# Mutating a minibinder against Electrophorus superoxide dismutase

Target, superoxide dismutase from Electrophorus (possibly a single domain): MMEASREDEEQLERPGTLTETEIATIQHTWAKVYGRKEDVGVAVLIRLFTSFPLAKQYFSQFRHMQDPGEMRASVQLRQHALRVMNALHTLVENAHDAEKTAAVLRTVAKSHALRHRVEPTYFRILAGVIQEVLGEAFPEAFDAEAQGAWSKLLGVVYWHITKVYGEISWSKHTSSFYWPVPH

Starting binder, 64 residues: SNSVRLMIARFFYIFVNPDDDDDELQKLMDEIEKSASKSGEENKKKLEKLLDEFFSLIEKRLKQ

The site is mostly helical. The binder's first helix lies along hydrophobic target residues, including Ala87, Leu91, Val104, Val108 and Phe123, bordered by the target's Arg83, Lys100 and Arg115. The binder loop that follows meets a target loop around Ser60.

All structures and binding outcomes here are computational estimates, and none has been measured. Each variant mutates the template, meaning the best binder so far, and is compared with it.

## 1. Positions 11 and 17

Lysine goes in place of Phe11, which rests on target Ala87, Leu91 and Val108, and histidine in place of Asn17, a loop residue that only grazes the target. I'd call the pair a heavy loser for predicted binding. No reliable pose emerges, and a charge in a hydrophobic patch is the likelier culprit.

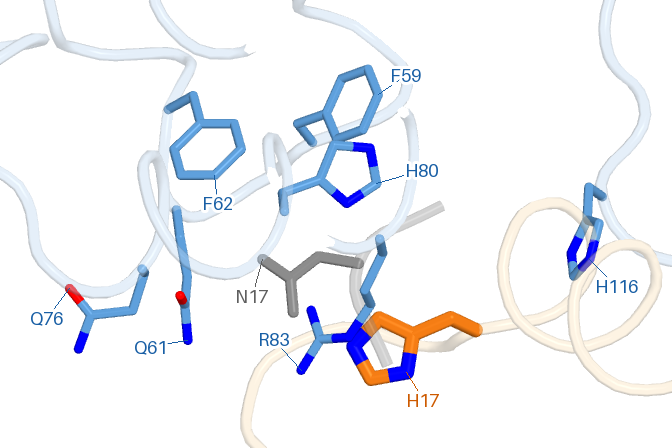
Histidine in place of Asn17, laid onto the earlier pose near target Phe59, His80 and Arg83, with the old side chain gray, the new one orange and target residues blue. Here and below, any dashes link polar atoms that lie close in one sampled model; only those that persist from model to model count as bonds in the text.

## 2. Positions 8 and 15

Methionine goes in place of both Ile8, which touches target Val104 and Thr107, and Phe15, which sits among target Phe59, His112, Phe123 and their neighbors. This sequence is predicted to bind about as tightly, so the template stays. In a shifted pose, Met8 keeps target Val104 and Met15 meets target Val108, His112 and Phe123. A flexible hydrophobic chain seems an adequate substitute at both positions.

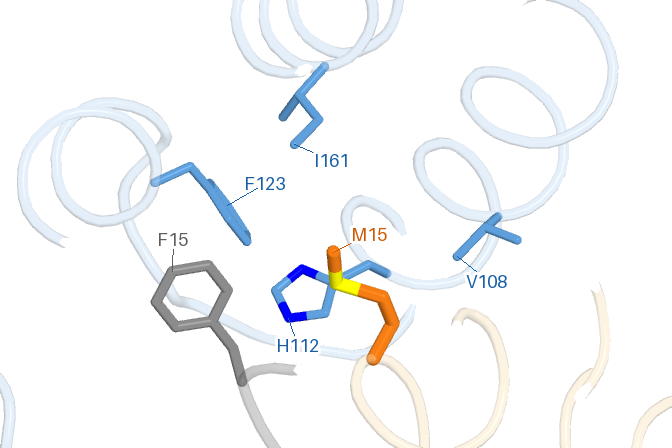
Methionine in place of Phe15 near target Val108, His112 and Phe123, with the old binder laid onto the new pose.

## 3. Positions 7 and 20

Arginine goes in place of Met7, which lies against target Thr90, Leu91, Asn94 and Val104, and tyrosine in place of Asp20, which hydrogen-bonds to target Ser60. Modeling suggests a large loss of affinity, with no dependable pose. Arginine may fit poorly in methionine's largely nonpolar niche, or tyrosine may disrupt the loop.

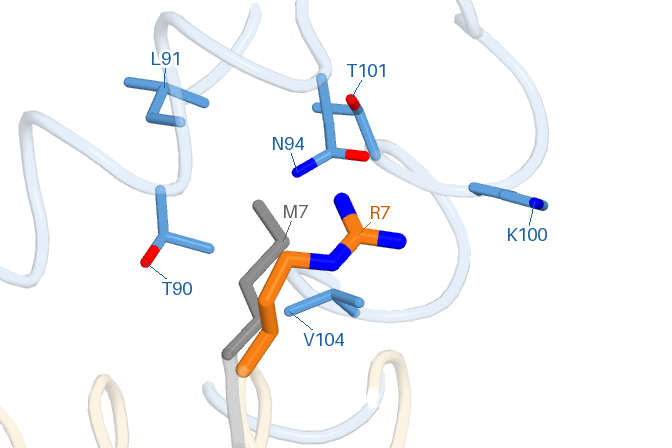
Arginine in place of Met7, near target Thr90, Leu91 and Val104.

## 4. Positions 10 and 63

This variant has isoleucine in place of Arg10, which stretches over target Asn86, Ala87 and Thr90, and leucine in place of Lys63, which has no stable target contact. I'd call it a loser for predicted binding. Its placement is uncertain, but isoleucine probably lacks the reach to cover the same surface.

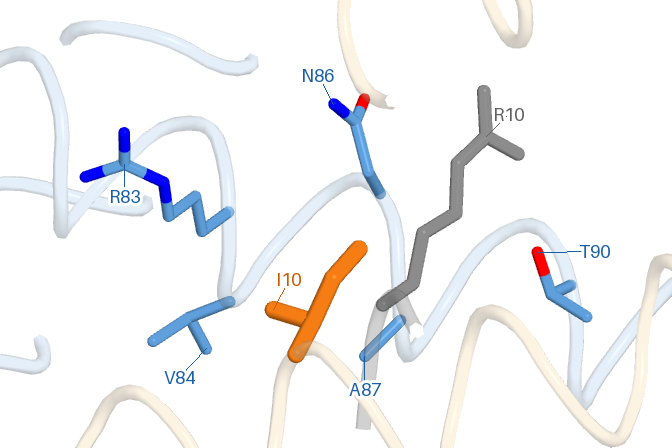
Isoleucine in place of Arg10, near target Asn86, Ala87 and Thr90.

## 5. Positions 8 and 20

Threonine in place of Ile8 changes the contact with target Val104 and Thr107, and lysine in place of Asp20 reverses the charge beside target Ser60. The sequence is expected to bind more loosely and yields no trustworthy pose. Losing the aspartate may matter more, since position 8 has already tolerated a change.

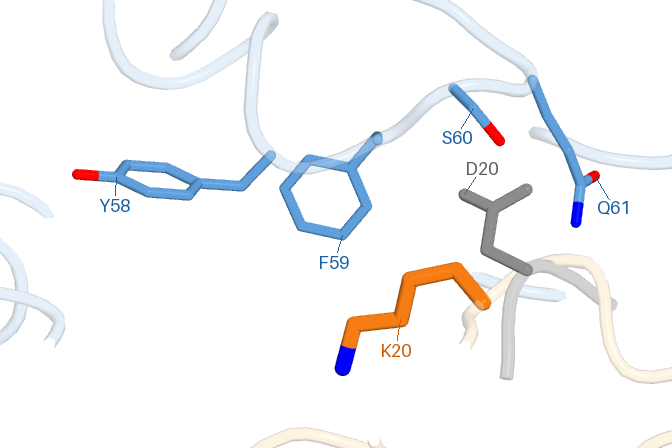
Lysine in place of Asp20, near target Phe59, Ser60 and Gln61.

## 6. Positions 11 and 61

Lysine again goes in place of Phe11, over target Ala87, Leu91 and Val108, now with aspartate in place of Arg61, which skims target Arg115 from the third helix. Modeled affinity falls sharply, and the pose is unresolved. The similar result in variant 1 points to the shared lysine, which would be costly to bury.

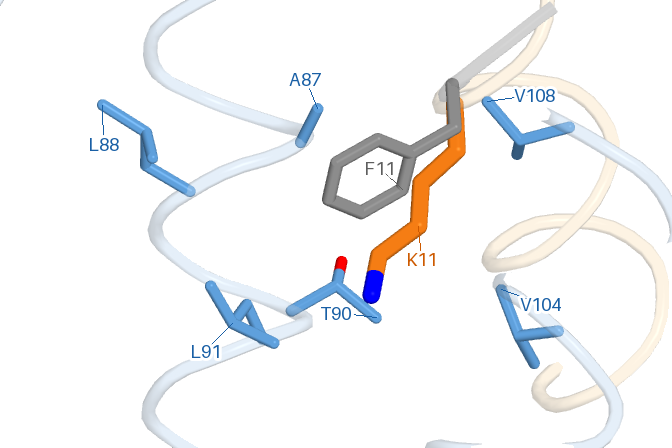
Lysine in place of Phe11, near target Ala87, Leu91 and Val108.

## 7. Positions 16 and 21

Lysine goes in place of Val16, which touches target His116, and asparagine in place of Asp21, which forms a salt bridge with target Arg115. I'd call this neutral for predicted binding, and neither mutation is kept. The binder shifts, Lys16 makes a backbone hydrogen bond to target His112, and Asn21 finds no lasting partner. The salt bridge appears dispensable.

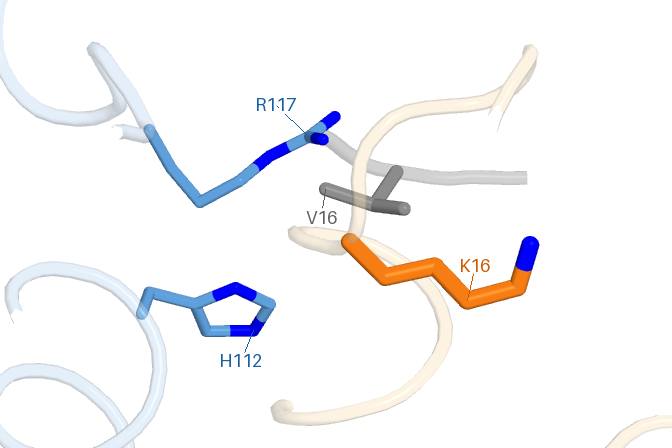
Lysine in place of Val16 near target His112 and Arg117, with the old binder laid onto the new pose.

## 8. Positions 8 and 62

Here lysine is in place of Ile8, beside target Val104 and Thr107, and phenylalanine in place of Leu62, which touches target Trp179. The sequence binds with roughly unchanged predicted tightness and is not adopted. Lys8 keeps isoleucine's partners, while Phe62 lies against target Arg115. Position 8 is probably exposed enough for lysine's charged tip to reach water.

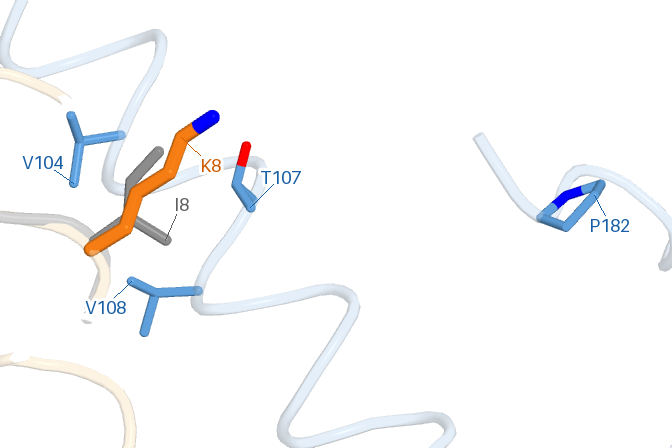
Lysine in place of Ile8, near target Val104 and Thr107.

## 9. Positions 3 and 30

Alanine goes in place of Ser3, which hydrogen-bonds to target Lys100, and glutamate in place of Asp30, the second helix's salt-bridge partner for target Arg83. Modeling suggests the binder loses affinity, and no pose is convincing. Alanine lacks the hydroxyl and glutamate moves the charge outward, so either could be responsible.

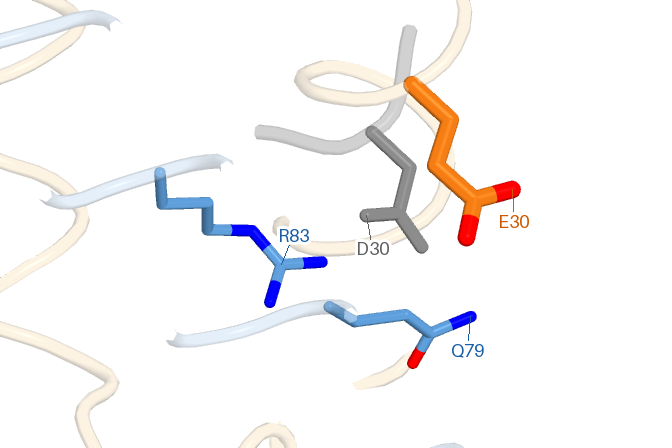
Glutamate in place of Asp30, near target Gln79 and Arg83.

## 10. Positions 11 and 21

Tyrosine goes in place of Phe11, at the target's Ala87 and Leu91 patch, and glutamine in place of Asp21, the partner of target Arg115. I'd call this a predicted loser, with no reliable pose. Variant 7 tolerated losing Asp21, so I suspect that even a hydroxyl is unwelcome in the hydrophobic patch.

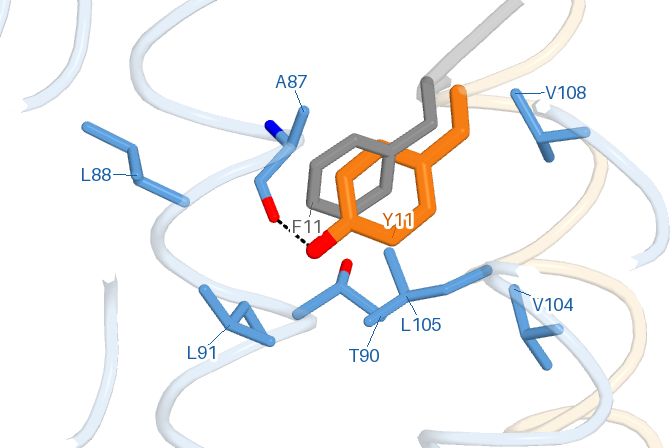
Tyrosine in place of Phe11, near target Ala87, Leu91 and Val108.

## 11. Positions 16 and 29

Phenylalanine goes in place of both Val16, next to target His116, and Met29, a second-helix residue without a steady target contact. The sequence is predicted to bind more tightly and becomes the template. Phe16 rests on target Arg115 and Phe29 on target Arg83. The pose shifts, bringing binder Tyr13, Ile14 and Asp20 to that same Arg83. Aromatic rings pair well with arginine's flat, charged end, which may explain the gain, though neither mutation is tested alone.

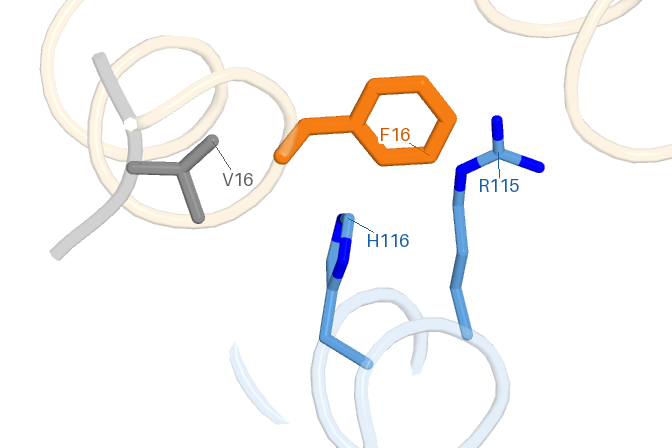
Phenylalanine in place of Val16 near target Arg115 and His116, with the old binder laid onto the new pose.

## 12. Positions 15 and 20

Asparagine goes in place of Phe15, now against target Val108, His112 and Phe123, and glutamate in place of Asp20, now salt-bridged to target Arg83. Modeled affinity drops steeply, leaving no credible pose. Unlike methionine, asparagine is short and polar and probably fills this pocket poorly, although the glutamate may also cost something.

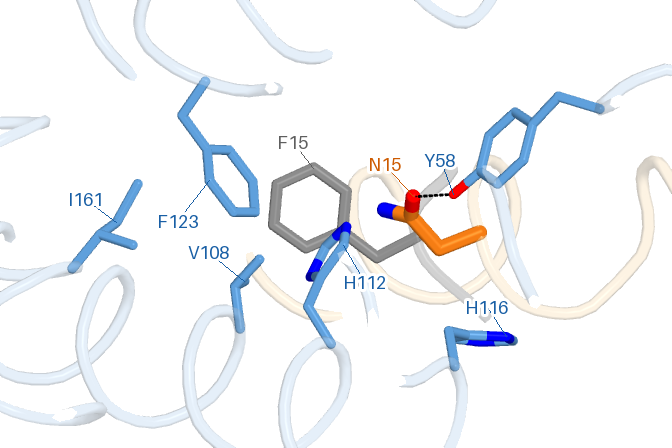
Asparagine in place of Phe15, near target Val108, His112 and Phe123.

## 13. Positions 4 and 19

Alanine goes in place of Val4, which touches target Lys100, and asparagine in place of Asp19, which lies on target Phe59 and hydrogen-bonds to target Ser60. I'd call the pair a winner for predicted binding, and both join the template. Ala4 keeps its contact, while Asn19 hydrogen-bonds to the backbone of target Tyr58 and Ser60. An amide can donate hydrogen bonds to backbone carbonyls, as aspartate cannot. Alanine may also contribute, since nearby binder Ser3 and Leu6 gain contacts with target Asn94 and Thr90, respectively.

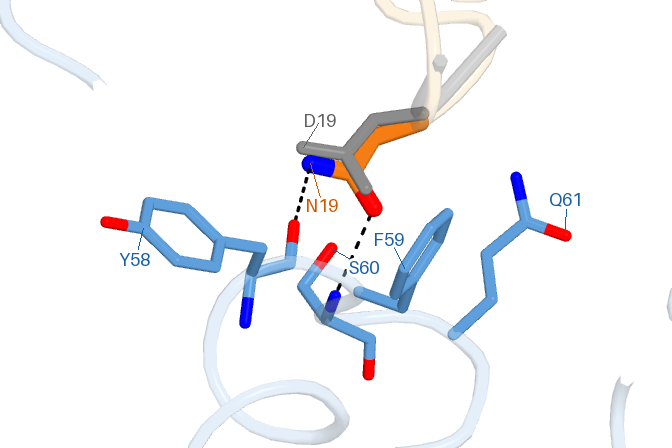
Asparagine in place of Asp19, near target Tyr58, Phe59, Ser60 and Gln61.

## 14. Positions 10 and 20

Lysine goes in place of Arg10, which now hydrogen-bonds to the backbone of target Asn86, and alanine in place of Asp20, the partner of target Arg83. The sequence is expected to bind far more loosely, and its pose is uncertain. Alanine cannot form the salt bridge, and lysine keeps arginine's charge without its broad hydrogen-bonding group. Either loss could matter.

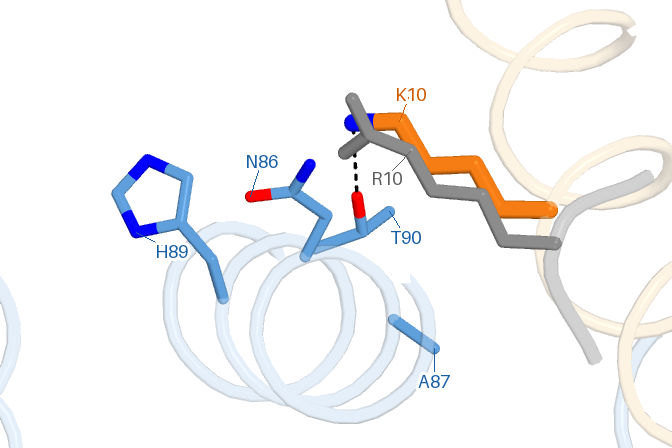
Lysine in place of Arg10, near target Asn86, Ala87 and Thr90.

## 15. Positions 12 and 33

Valine goes in place of Phe12, which rests on target Ser111, and arginine in place of Glu33, which hydrogen-bonds to target Asn86. Modeling suggests a large loss of affinity, without a dependable pose. Valine covers less surface and favors helices less, while arginine adds positive charge near an already basic region.

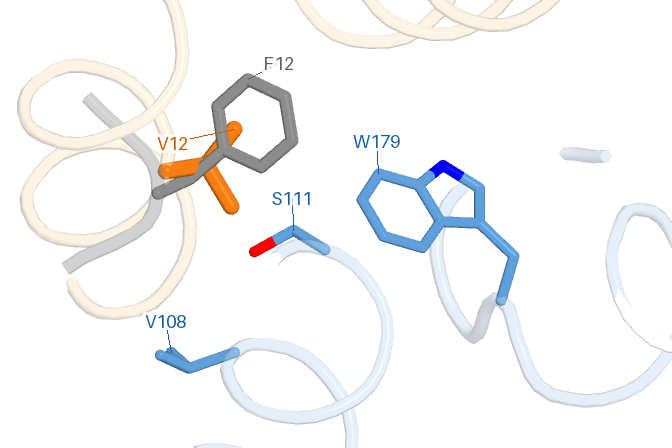
Valine in place of Phe12, near target Val108, Ser111 and Trp179.

## 16. Positions 10 and 13

Glutamate goes in place of Arg10, along target Asn86, Ala87 and Thr90, and isoleucine in place of Tyr13, which leans on target Arg83. I'd call this a loser for predicted binding. Glu10 hydrogen-bonds to target Thr90 but gives up arginine's packing, and Ile13 hardly reaches target Arg83. Both shorter side chains seem to leave useful surface uncovered.

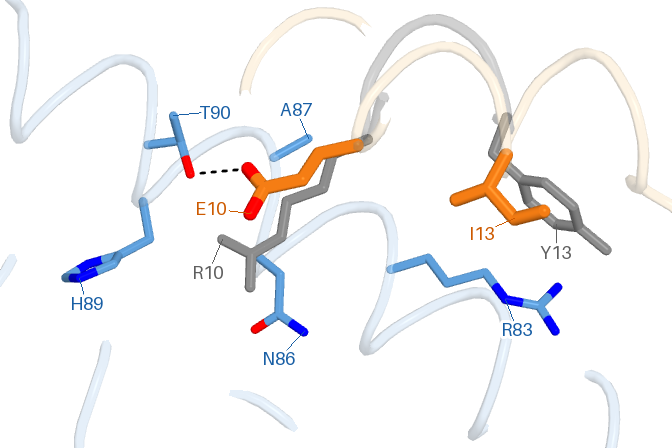
Glutamate in place of Arg10 and isoleucine in place of Tyr13, near target Arg83, Asn86 and Thr90.

## 17. Positions 19 and 20

Serine goes in place of Asn19, which nestles against target Phe59 and Ser60, and glutamate in place of Asp20, paired with target Arg83. The sequence is predicted to bind much more loosely. Ser19 still hydrogen-bonds to the target backbone but loses asparagine's packing, and Glu20 retains the salt bridge. These modest changes do not fully explain so large a drop.

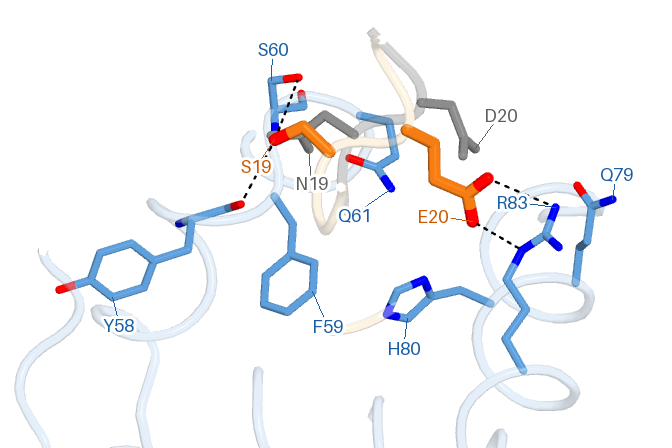
Serine in place of Asn19 and glutamate in place of Asp20, near target Phe59, Ser60 and Arg83.

## 18. Positions 6 and 8

Phenylalanine goes in place of Leu6, which touches target Thr90, and alanine in place of Ile8, which touches target Val104. Modeling suggests the binder gains affinity, and both mutations are kept. Each new residue retains its partner, while binder Ser3 regains its hydrogen bond to target Lys100 and binder Leu62 reaches target Ser111. A larger ring and a smaller, helix-favoring residue may together seat the helix better.

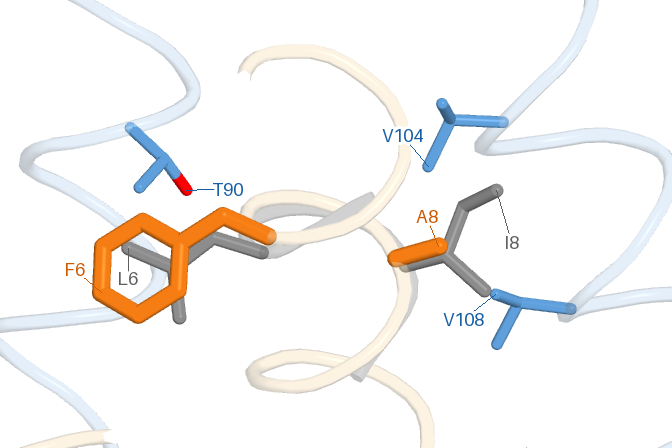
Alanine in place of Ile8 and phenylalanine in place of Leu6, near target Thr90, Val104 and Val108.

## What the target wants

The best design is variant 18: SNSARFMAARFFYIFFNPNDDDDELQKLFDEIEKSASKSGEENKKKLEKLLDEFFSLIEKRLKQ

It carries Ala4, Phe6, Ala8, Phe16, Asn19 and Phe29. Its modeled interface is confident, and its predicted binding is far better than the starting binder's.

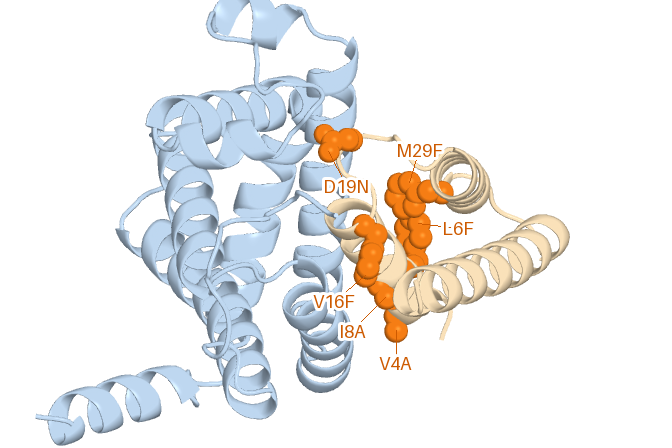
The final complex, with the target pale blue, the binder pale orange and side chains that differ from the start as orange spheres.

Mutations always come in pairs here, so preferences at single positions are inferences. The predictions favor a hydrophobic face on the binder's first helix: Met7 against target Leu91 and Val104, Phe11 against target Ala87 and Val108, Phe12 by target Ser111, and phenylalanine or methionine at 15 against target Phe123. At the margins, they favor Phe6 on target Thr90 and alanine at 4 and 8, although position 8 also accepts methionine or lysine.

The target's arginines appear to want aromatic neighbors, with binder Tyr13 and Phe29 at target Arg83 and binder Phe16 at target Arg115. The favored polar contacts are binder Arg10 with target Asn86, binder Asn19 with the target backbone around Ser60, and binder Asp20 with target Arg83.

The predictions argue against charged or polar replacements at binder positions 7, 11 and 15, and against shrinking Phe12 or Tyr13. They also favor leaving Arg10 and Asp20 alone, since every variant that changes either fares worse, even when the charge is preserved.